The target was bovine retinoic acid receptor responder protein 2, also called chemerin: MWQLLLPLALGLGTMGLGRAELTTAQHRGLQVALEEFHKHPPVLWAFQVTSVDNAADTLFPAGQFVRLEFKLQQTSCRKKDWRKEDCKVKPNGRKRKCLACIKLDSKDQVLGRMVHCPIQTQVQRELDDAQDAQCSRVERAGEDPHSYYLPGQFAFIKALSP

The starting design was an 80-residue minibinder: GKSEELEKKYGKKLVDLLKEVRFEFFLDEEQKLLYVLSPVKSVMNIAVDGMSAERIMRIVRILAKEAEEDRKEAEEDANQ

Backbone model:
């Protein structure tokens, strides 16, 4: 209970992201988010991160919760090659603004994830609240036996037929 | 079935909207999640705990617009 007041110490770590390295958890969360994005069936091209606009992580008993805001831009590579470092960003390539929430256990397995990278970046109050609710569910993944969370907004977990 | 359970809880208008936008859907009552599958085969979910049917419908319309933009982008990219 008293430990929930400690997140204030993490605010300074986000101010220099353009010149400072991401934490290990933030790097792993970003990789999870990129993998989830490229699994999205309509995505045909590989995208690269062009900026990390916000990054925070919080340790819970079940694992590390990571929240990231970042931008993507289309490269000249197909989606299967998204991990390749030599895929060059197309100057007029498509852009995405992303929010990702990732929960990792002590073995770096994903307990939960939410990744949303819309083409249009209009912020709407009701969608923002829904994203916050999803991130809160990711944050609690693994913390009690009734708080399990299915993988990813873009992953298909439940088959539609009996 | 699935339509009847959702209709009973949130009304016919939500079910009609989901069918209009061609989303397949599943309500997970234990987790309070409405899973939707778009025509472009993206799985999306909506945390519905404490939400009115009207708020859920507004979110569905936004997600349907995003799915349509994704479909158009994929068509443009396939033609390059």
């Amino acid at each position: 209970m008293w430990q929930l007041l400690l997140p204030l110490a993490l605010g300074l770590g986000t101010m220099g992201l353009g010149r400072a390295e991401l934490t290990t958890a933030q790097h792993r969360g970003l990789q999870v988010a990129l993998e989830e994005f490229h699994k999205h069936p309509p995505v045909l091209w590989a995208f690269q991160v062009t900026s990390v606009d916000n990054a925070a992580d919080t340790l819970f008993p079940a694992g590390q919760f990571v929240r990231l805001e970042f931008k993507l831009q289309q490269t000249s590579c197909r989606k299967k090659d998204w991990r390749k470092e030599d895929c060059k960003v197309k100057p007029n390539g498509r852009k995405r603004k992303c929010l990702a929430c990732i929960k990792l256990d002590s073995k770096d397995q994903v307990l939960g994830r939410m990744v949303h990278c819309p083409i249009q970046t209009q912020v709407q109050r009701e969608l923002d609240d829904a994203q916050d609710a999803q991130c809160s569910r990711v944050e609690r993944a693994g913390e009690d036996p009734h708080s399990y969370y299915l993988p990813g907004q873009f992953a298909f977990i439940k088959a539609l037929s009996p | 079935g699935k339509s009847e359970e959702l209709e009973k809880k949130y009304g016919k208008k939500l079910v009609d909207l989901l069918k209009e936008v061609r989303f397949e859907f599943f309500l997970d009552e234990e987790q309070k999640l409405l899973y939707v599958l778009s025509p472009v085969k993206s799985v999306m979910n909506i945390a519905v705990d404490g939400m009115s049917a009207e708020r859920i419908m507004r979110i569905v319309r936004i997600l349907a617009k995003e799915a349509e933009e994704d479909r158009k982008e994929a068509e443009e990219d396939a033609n390059q």

The site combined a helical stretch of the target, from about Val123 to Arg137, with several loops. One loop carried His40, Pro42 and Trp45, near the positively charged Arg94 and Arg96, while the target's tail offered greasy side chains such as Phe156 and Leu160. The binder met this surface mainly with its three strands and its third helix. Every structure and binding outcome here was computed, and none came from an assay. Each variant was built on the running best, initially the starting design.

Once p.Gln80Leu was introduced, the design became a much weaker binder in the prediction. Gln80, at the very end of the binder, had only grazed the target's Lys90, yet with leucine there the complex could not be modelled reliably. So faint a contact did not explain so large a drop.

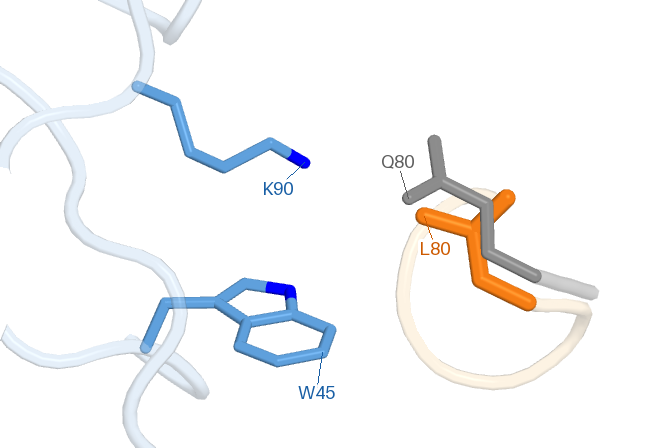
The p.Gln80Leu mutation near target Trp45 and Lys90, with the old side chain in gray, the new one in orange and target residues in blue. Here and below, any dashes link polar atoms that lie close in one sampled model; the text counts only contacts that most of the models share.

Against the target, the p.Ala47Val form was predicted to perform far better than the running best. On the binder's third strand, alanine had scarcely reached the target's Ala133, Gln134 and Arg137, whereas valine nestled against all three. Valine suits a strand, and its extra methyl groups probably filled spare room beside the target's helix. That apparently outweighed losing the hydrogen bonds from binder Glu30 and Gln31 to target Tyr148, along with the contact between binder Leu33 and target Arg137. This variant became the running best.

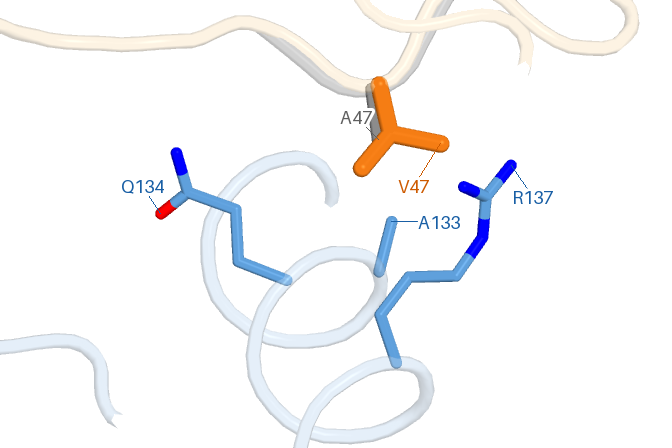
The p.Ala47Val mutation beside target Ala133, Gln134 and Arg137.

For this binder, p.Ile59Gln greatly hindered predicted binding. Isoleucine in the third helix had rested against the target's Leu127 and Ala130, but glutamine kept only Ala130. Binder Tyr35 and Val43 also lost touch with target Phe156. A polar amide was probably a poor match for this hydrophobic patch, and Ile59 stayed.

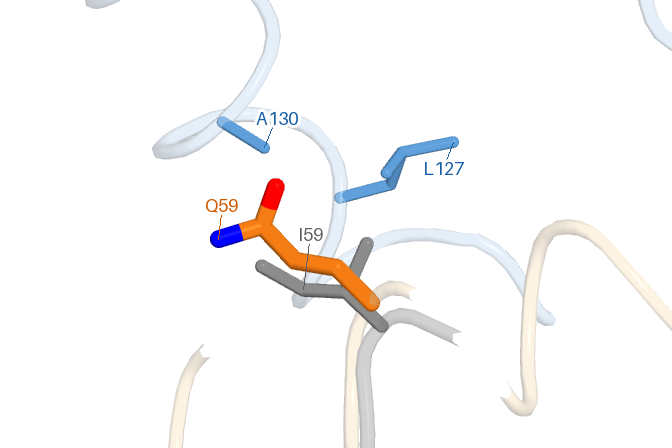
The p.Ile59Gln mutation with target Leu127 and Ala130.

The p.Asn45Thr mutation made for a far looser modelled binder than the running best. Asn45, on the third strand, had hydrogen-bonded to target Gln134 through both backbone and side chain, and had also bonded to and leaned on target Tyr149. With threonine, no dependable binding arrangement emerged. Although polar too, threonine is shorter and branched, and it likely could not reproduce the bonds made by the amide.

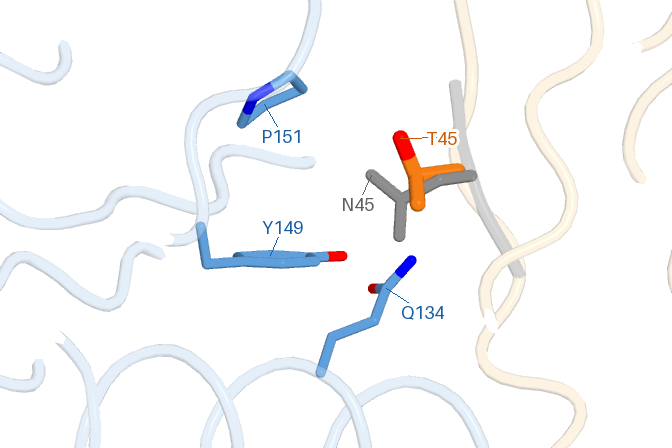
The p.Asn45Thr variant laid onto the earlier design's pose, with target Gln134, Tyr149 and Pro151.

The p.Ala74Gly mutation was worth a look, because it sharply impaired computed binding. The alanine methyl group on the third helix had sat against target Pro42, and without it the binder's placement became uncertain. Glycine both removes that surface and tends to destabilize helices, so either effect could have contributed.

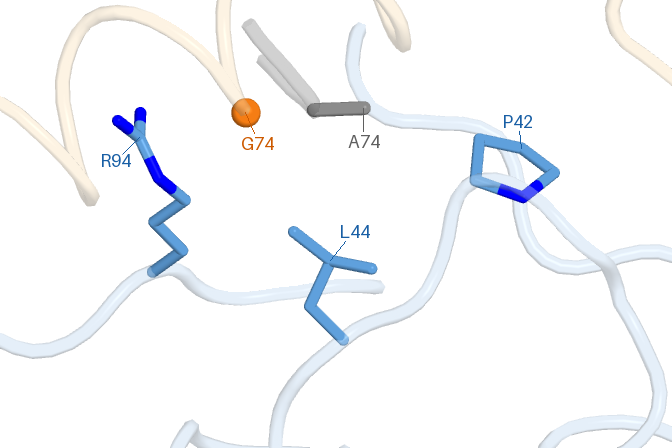
The p.Ala74Gly variant overlaid on the earlier pose, with target Pro42, Leu44 and Arg94.

Following p.Phe26Trp/p.Val36Leu, the binder was predicted to hold the target more strongly. On the first strand, Phe26 had lain against target Ala159 and Leu160, and tryptophan retained Leu160. On the second, Val36 had brushed target Phe156, while leucine made no consistent contact. Meanwhile, binder Val43 moved from target Phe156 to Ile157. These contacts did not clearly explain the gain, and neither mutation was tested alone. Both joined Val47 in the running best.

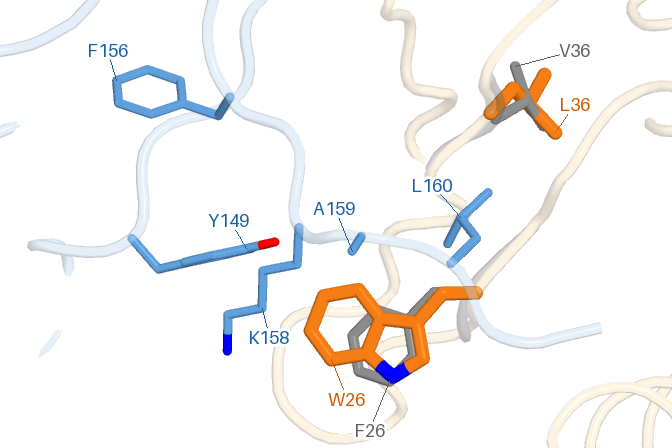
The p.Phe26Trp/p.Val36Leu mutations with target Tyr149, Phe156, Lys158, Ala159 and Leu160.

With p.Glu73Asn/p.Asp77Thr in place, the design became a much weaker predicted binder. In the third helix, Glu73 had formed salt bridges with target Arg94 and Arg96 and touched Ile119, while Asp77 had paired with Arg94 and rested on target Trp45. The variant could not be placed on the target with any certainty. Removing negative charge opposite the arginines was the likely cause, though the share of each mutation remained unknown.

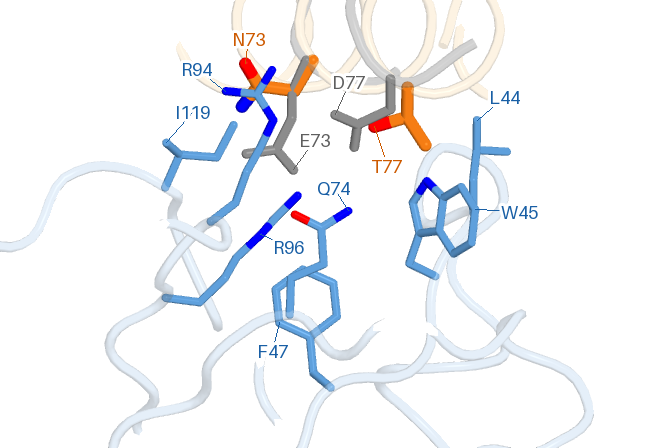
The p.Glu73Asn/p.Asp77Thr variant laid onto the earlier pose, with target residues including Trp45, Arg94, Arg96 and Ile119.

The p.Asn45Ile form performed far worse against the target than the running best in the prediction. Isoleucine preserved the backbone hydrogen bond to target Gln134 but could not make the side-chain one. The binder shifted, and its Val43 came away from target Ile157. Together with the threonine result, this suggested that the position needed asparagine's amide, tolerated branching near the backbone poorly, or both.

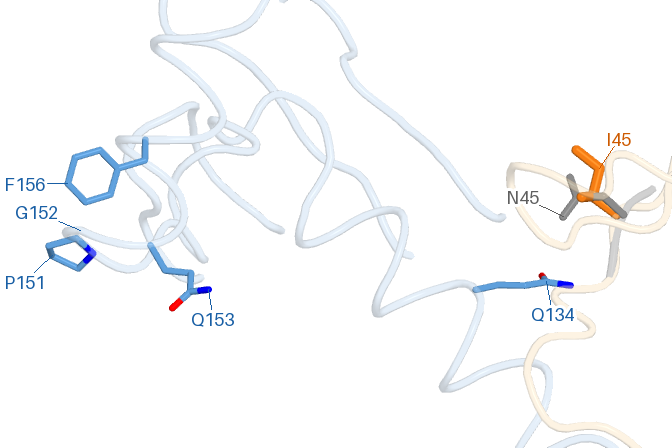
The p.Asn45Ile mutation with target Gln134, Pro151, Gly152, Gln153 and Phe156.

For this binder, p.Lys2His was roughly neutral for computed binding. Lysine in the first helix had only skimmed target Ser161, and histidine found no lasting partner, as befitted a position at the fringe of the interface. Binder Val43 lost its contact with target Ile157 at no evident cost. The running best kept Lys2.

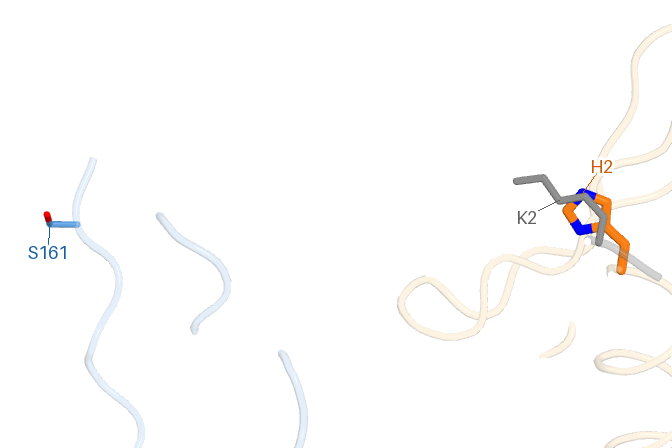
The p.Lys2His mutation with target Ser161.

The p.Val43Ile/p.Met44Ala pair was predicted to make the binder looser than the running best. On the third strand, Ile43 traded valine's packing against target Ile157 for a hydrogen bond between their backbones, and reached target Lys158 and Ala159. Ala44 met target Phe154, whereas methionine had lightly touched Gly152 and Gln153. Elsewhere, binder Asp77 gained target Leu44, and binder Lys41 lost target Pro41. With so much apparently gained, the contacts offered no clear reason for the decline.

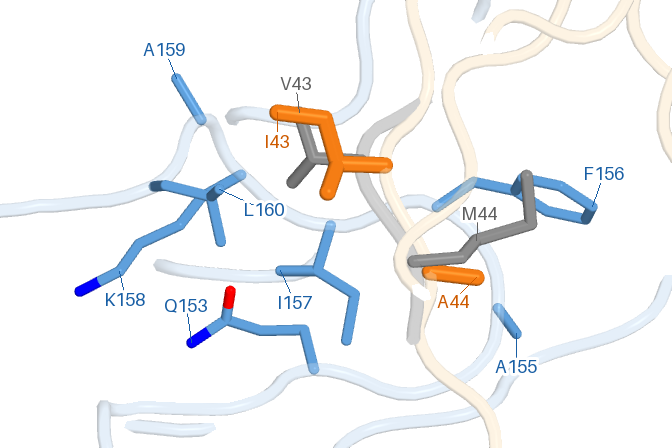
The p.Val43Ile/p.Met44Ala mutations with target Gln153 and Ala155 through Leu160.

The p.Arg55His mutation merited attention because it severely impaired predicted binding. From the third helix, arginine had formed a salt bridge with target Asp129 and a hydrogen bond to the backbone of target Glu126. The histidine variant yielded no trustworthy model of the complex. Being shorter and mostly uncharged at neutral pH, histidine probably supplied neither the reach nor the charge.

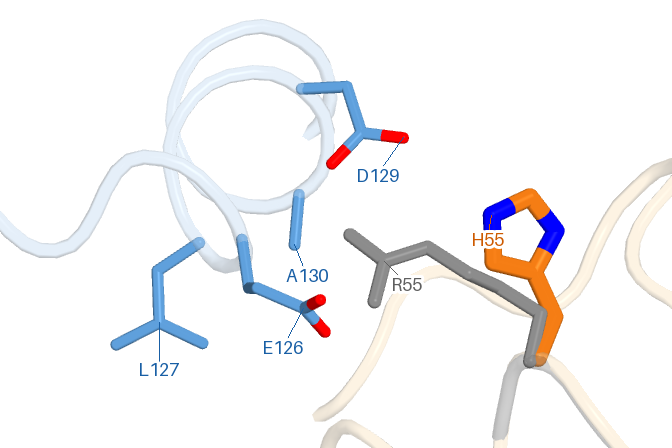
The p.Arg55His variant overlaid on the earlier pose, with target Glu126, Leu127, Asp129 and Ala130.

Following p.Met51Val, the binder was expected to bind far more weakly. Met51 had extended from the loop before the third helix to lie against target Ala130, and with valine the binding geometry was left in doubt. Both residues are hydrophobic, so methionine's length and flexibility may have been what mattered.

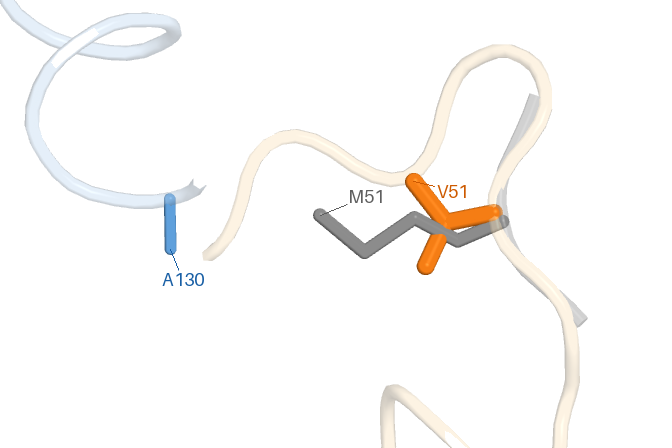
The p.Met51Val variant laid onto the earlier pose, with target Ala130.

Once p.Glu69Leu was introduced, the design became a tighter binder in the prediction. Glutamate on the third helix had touched target Gln120, while leucine covered both Gln120 and Ile119, plausibly giving that isoleucine a better hydrophobic partner. Nearby, binder Ile62 gained target Val123, and binder Glu66 settled against Ile119, exchanging its hydrogen bond to target His116 for one to the Ile119 backbone. The salt bridge from binder Asp70 to target Arg96 was lost, as was the contact between binder Val43 and target Ile157. Leu69 was carried forward in the new running best.

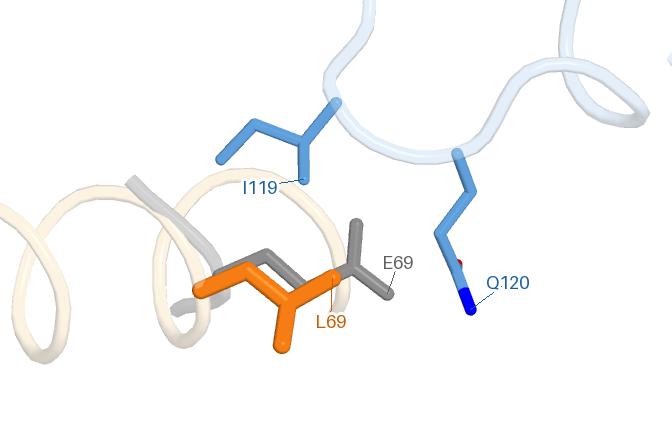
The p.Glu69Leu mutation beside target Ile119 and Gln120.

Against the target, the p.Asp77Val form was computed to perform far worse than the running best. Valine maintained the contacts with target Leu44 and Trp45 but gave up the salt bridge to Arg94. The binder changed position, its Ser42 and Asp70 lost their hydrogen bonds to target His40, and its Glu73 left target Ile119. Packing alone seemed insufficient here, which pointed to the aspartate's charge as an anchor.

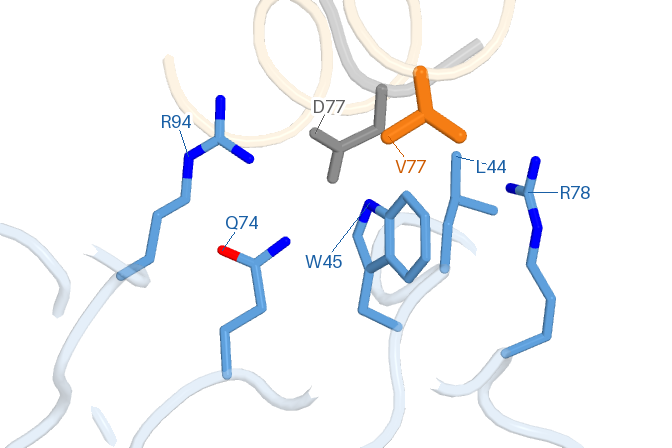
The p.Asp77Val mutation with target Leu44, Trp45, Gln74, Arg78 and Arg94.

For this binder, p.Leu37Asn/p.Asp49Arg badly hindered modelled binding. Leu37 on the second strand had made no persistent target contact in the running best, and Asp49, in a loop, had only just reached target Arg137. No convincing bound arrangement was found for the variant. Arg49 might have repelled Arg137, or Asn37 might have unsettled the binder's own fold, but the effects could not be separated.

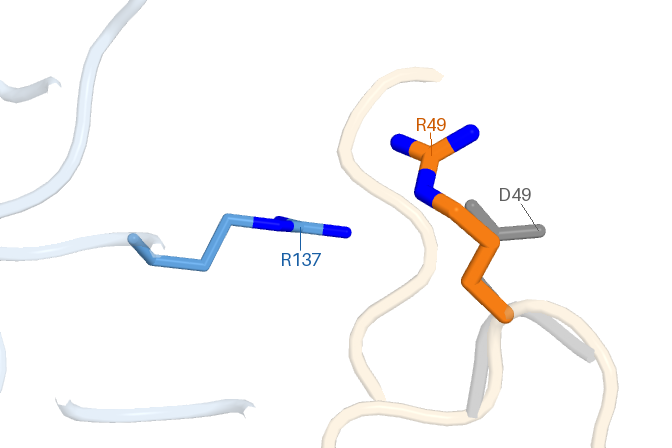
The p.Asp49Arg mutation near target Arg137, with the variant laid onto the earlier pose.

The p.Leu37Pro/p.Ser42Asn pair made the binder far looser than the running best in the prediction. Like leucine, Pro37 had no regular contact with the target. On the third strand, Ser42's hydrogen bond to target His40 gave way to a contact between Asn42 and target Phe156, and the binder sat differently. Proline lacks the backbone hydrogen used in strand pairing, so a distorted sheet was as plausible a cause as the lost bond.

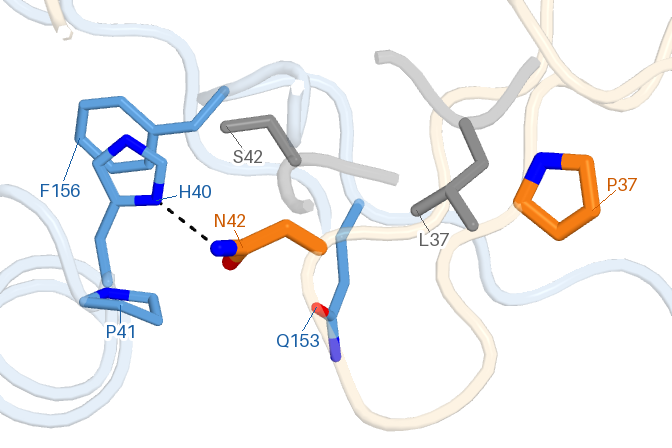
The p.Leu37Pro/p.Ser42Asn mutations, with the old binder laid onto the new pose near target His40, Pro41, Gln153 and Phe156.

The best design overall carried p.Phe26Trp/p.Val36Leu/p.Ala47Val/p.Glu69Leu. It was predicted to bind far better than the start, with a confidently modelled interface.

Its sequence was: GKSEELEKKYGKKLVDLLKEVRFEFWLDEEQKLLYLLSPVKSVMNIVVDGMSAERIMRIVRILAKEAELDRKEAEEDANQ

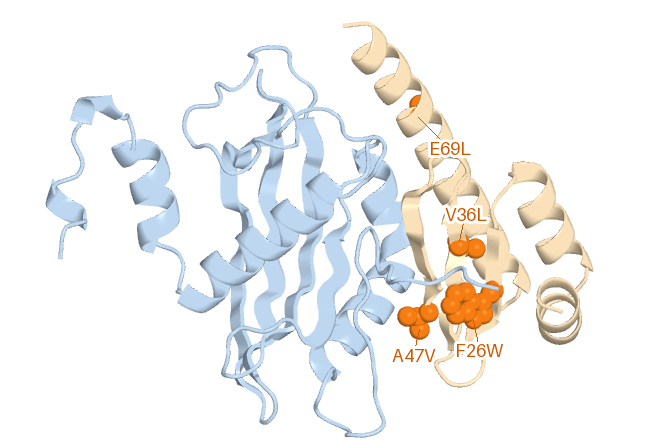
The whole final complex, with the target in pale blue, the binder in pale orange and side chains that differ from the start as orange spheres.

Along the target's helix, the predictions favored hydrophobic binder residues with enough reach: Val47 against Ala133, Gln134 and Arg137, Met51 against Ala130, and Ile59 against Leu127. They also favored Leu69 beside target Ile119 and Ala74 against target Pro42. Binder Trp26, by the target's tail, and Leu36 were supported only as a pair.

Around that packing, the predictions favored well-matched polar groups on the binder: the Asn45 amide for target Gln134, a long, positive Arg55 for target Asp129, and acidic side chains facing target Arg94 and Arg96, with the clearest evidence for Asp77. They argued against neutralizing those charges, placing threonine or isoleucine at 45, making 59 polar, shortening 51 to valine, or putting glycine at 74. Leu37, Ser42, Val43, Met44 and Asp49 were changed only in pairs that fared worse, so keeping them was the cautious choice, and even the peripheral Gln80 was preferred to leucine.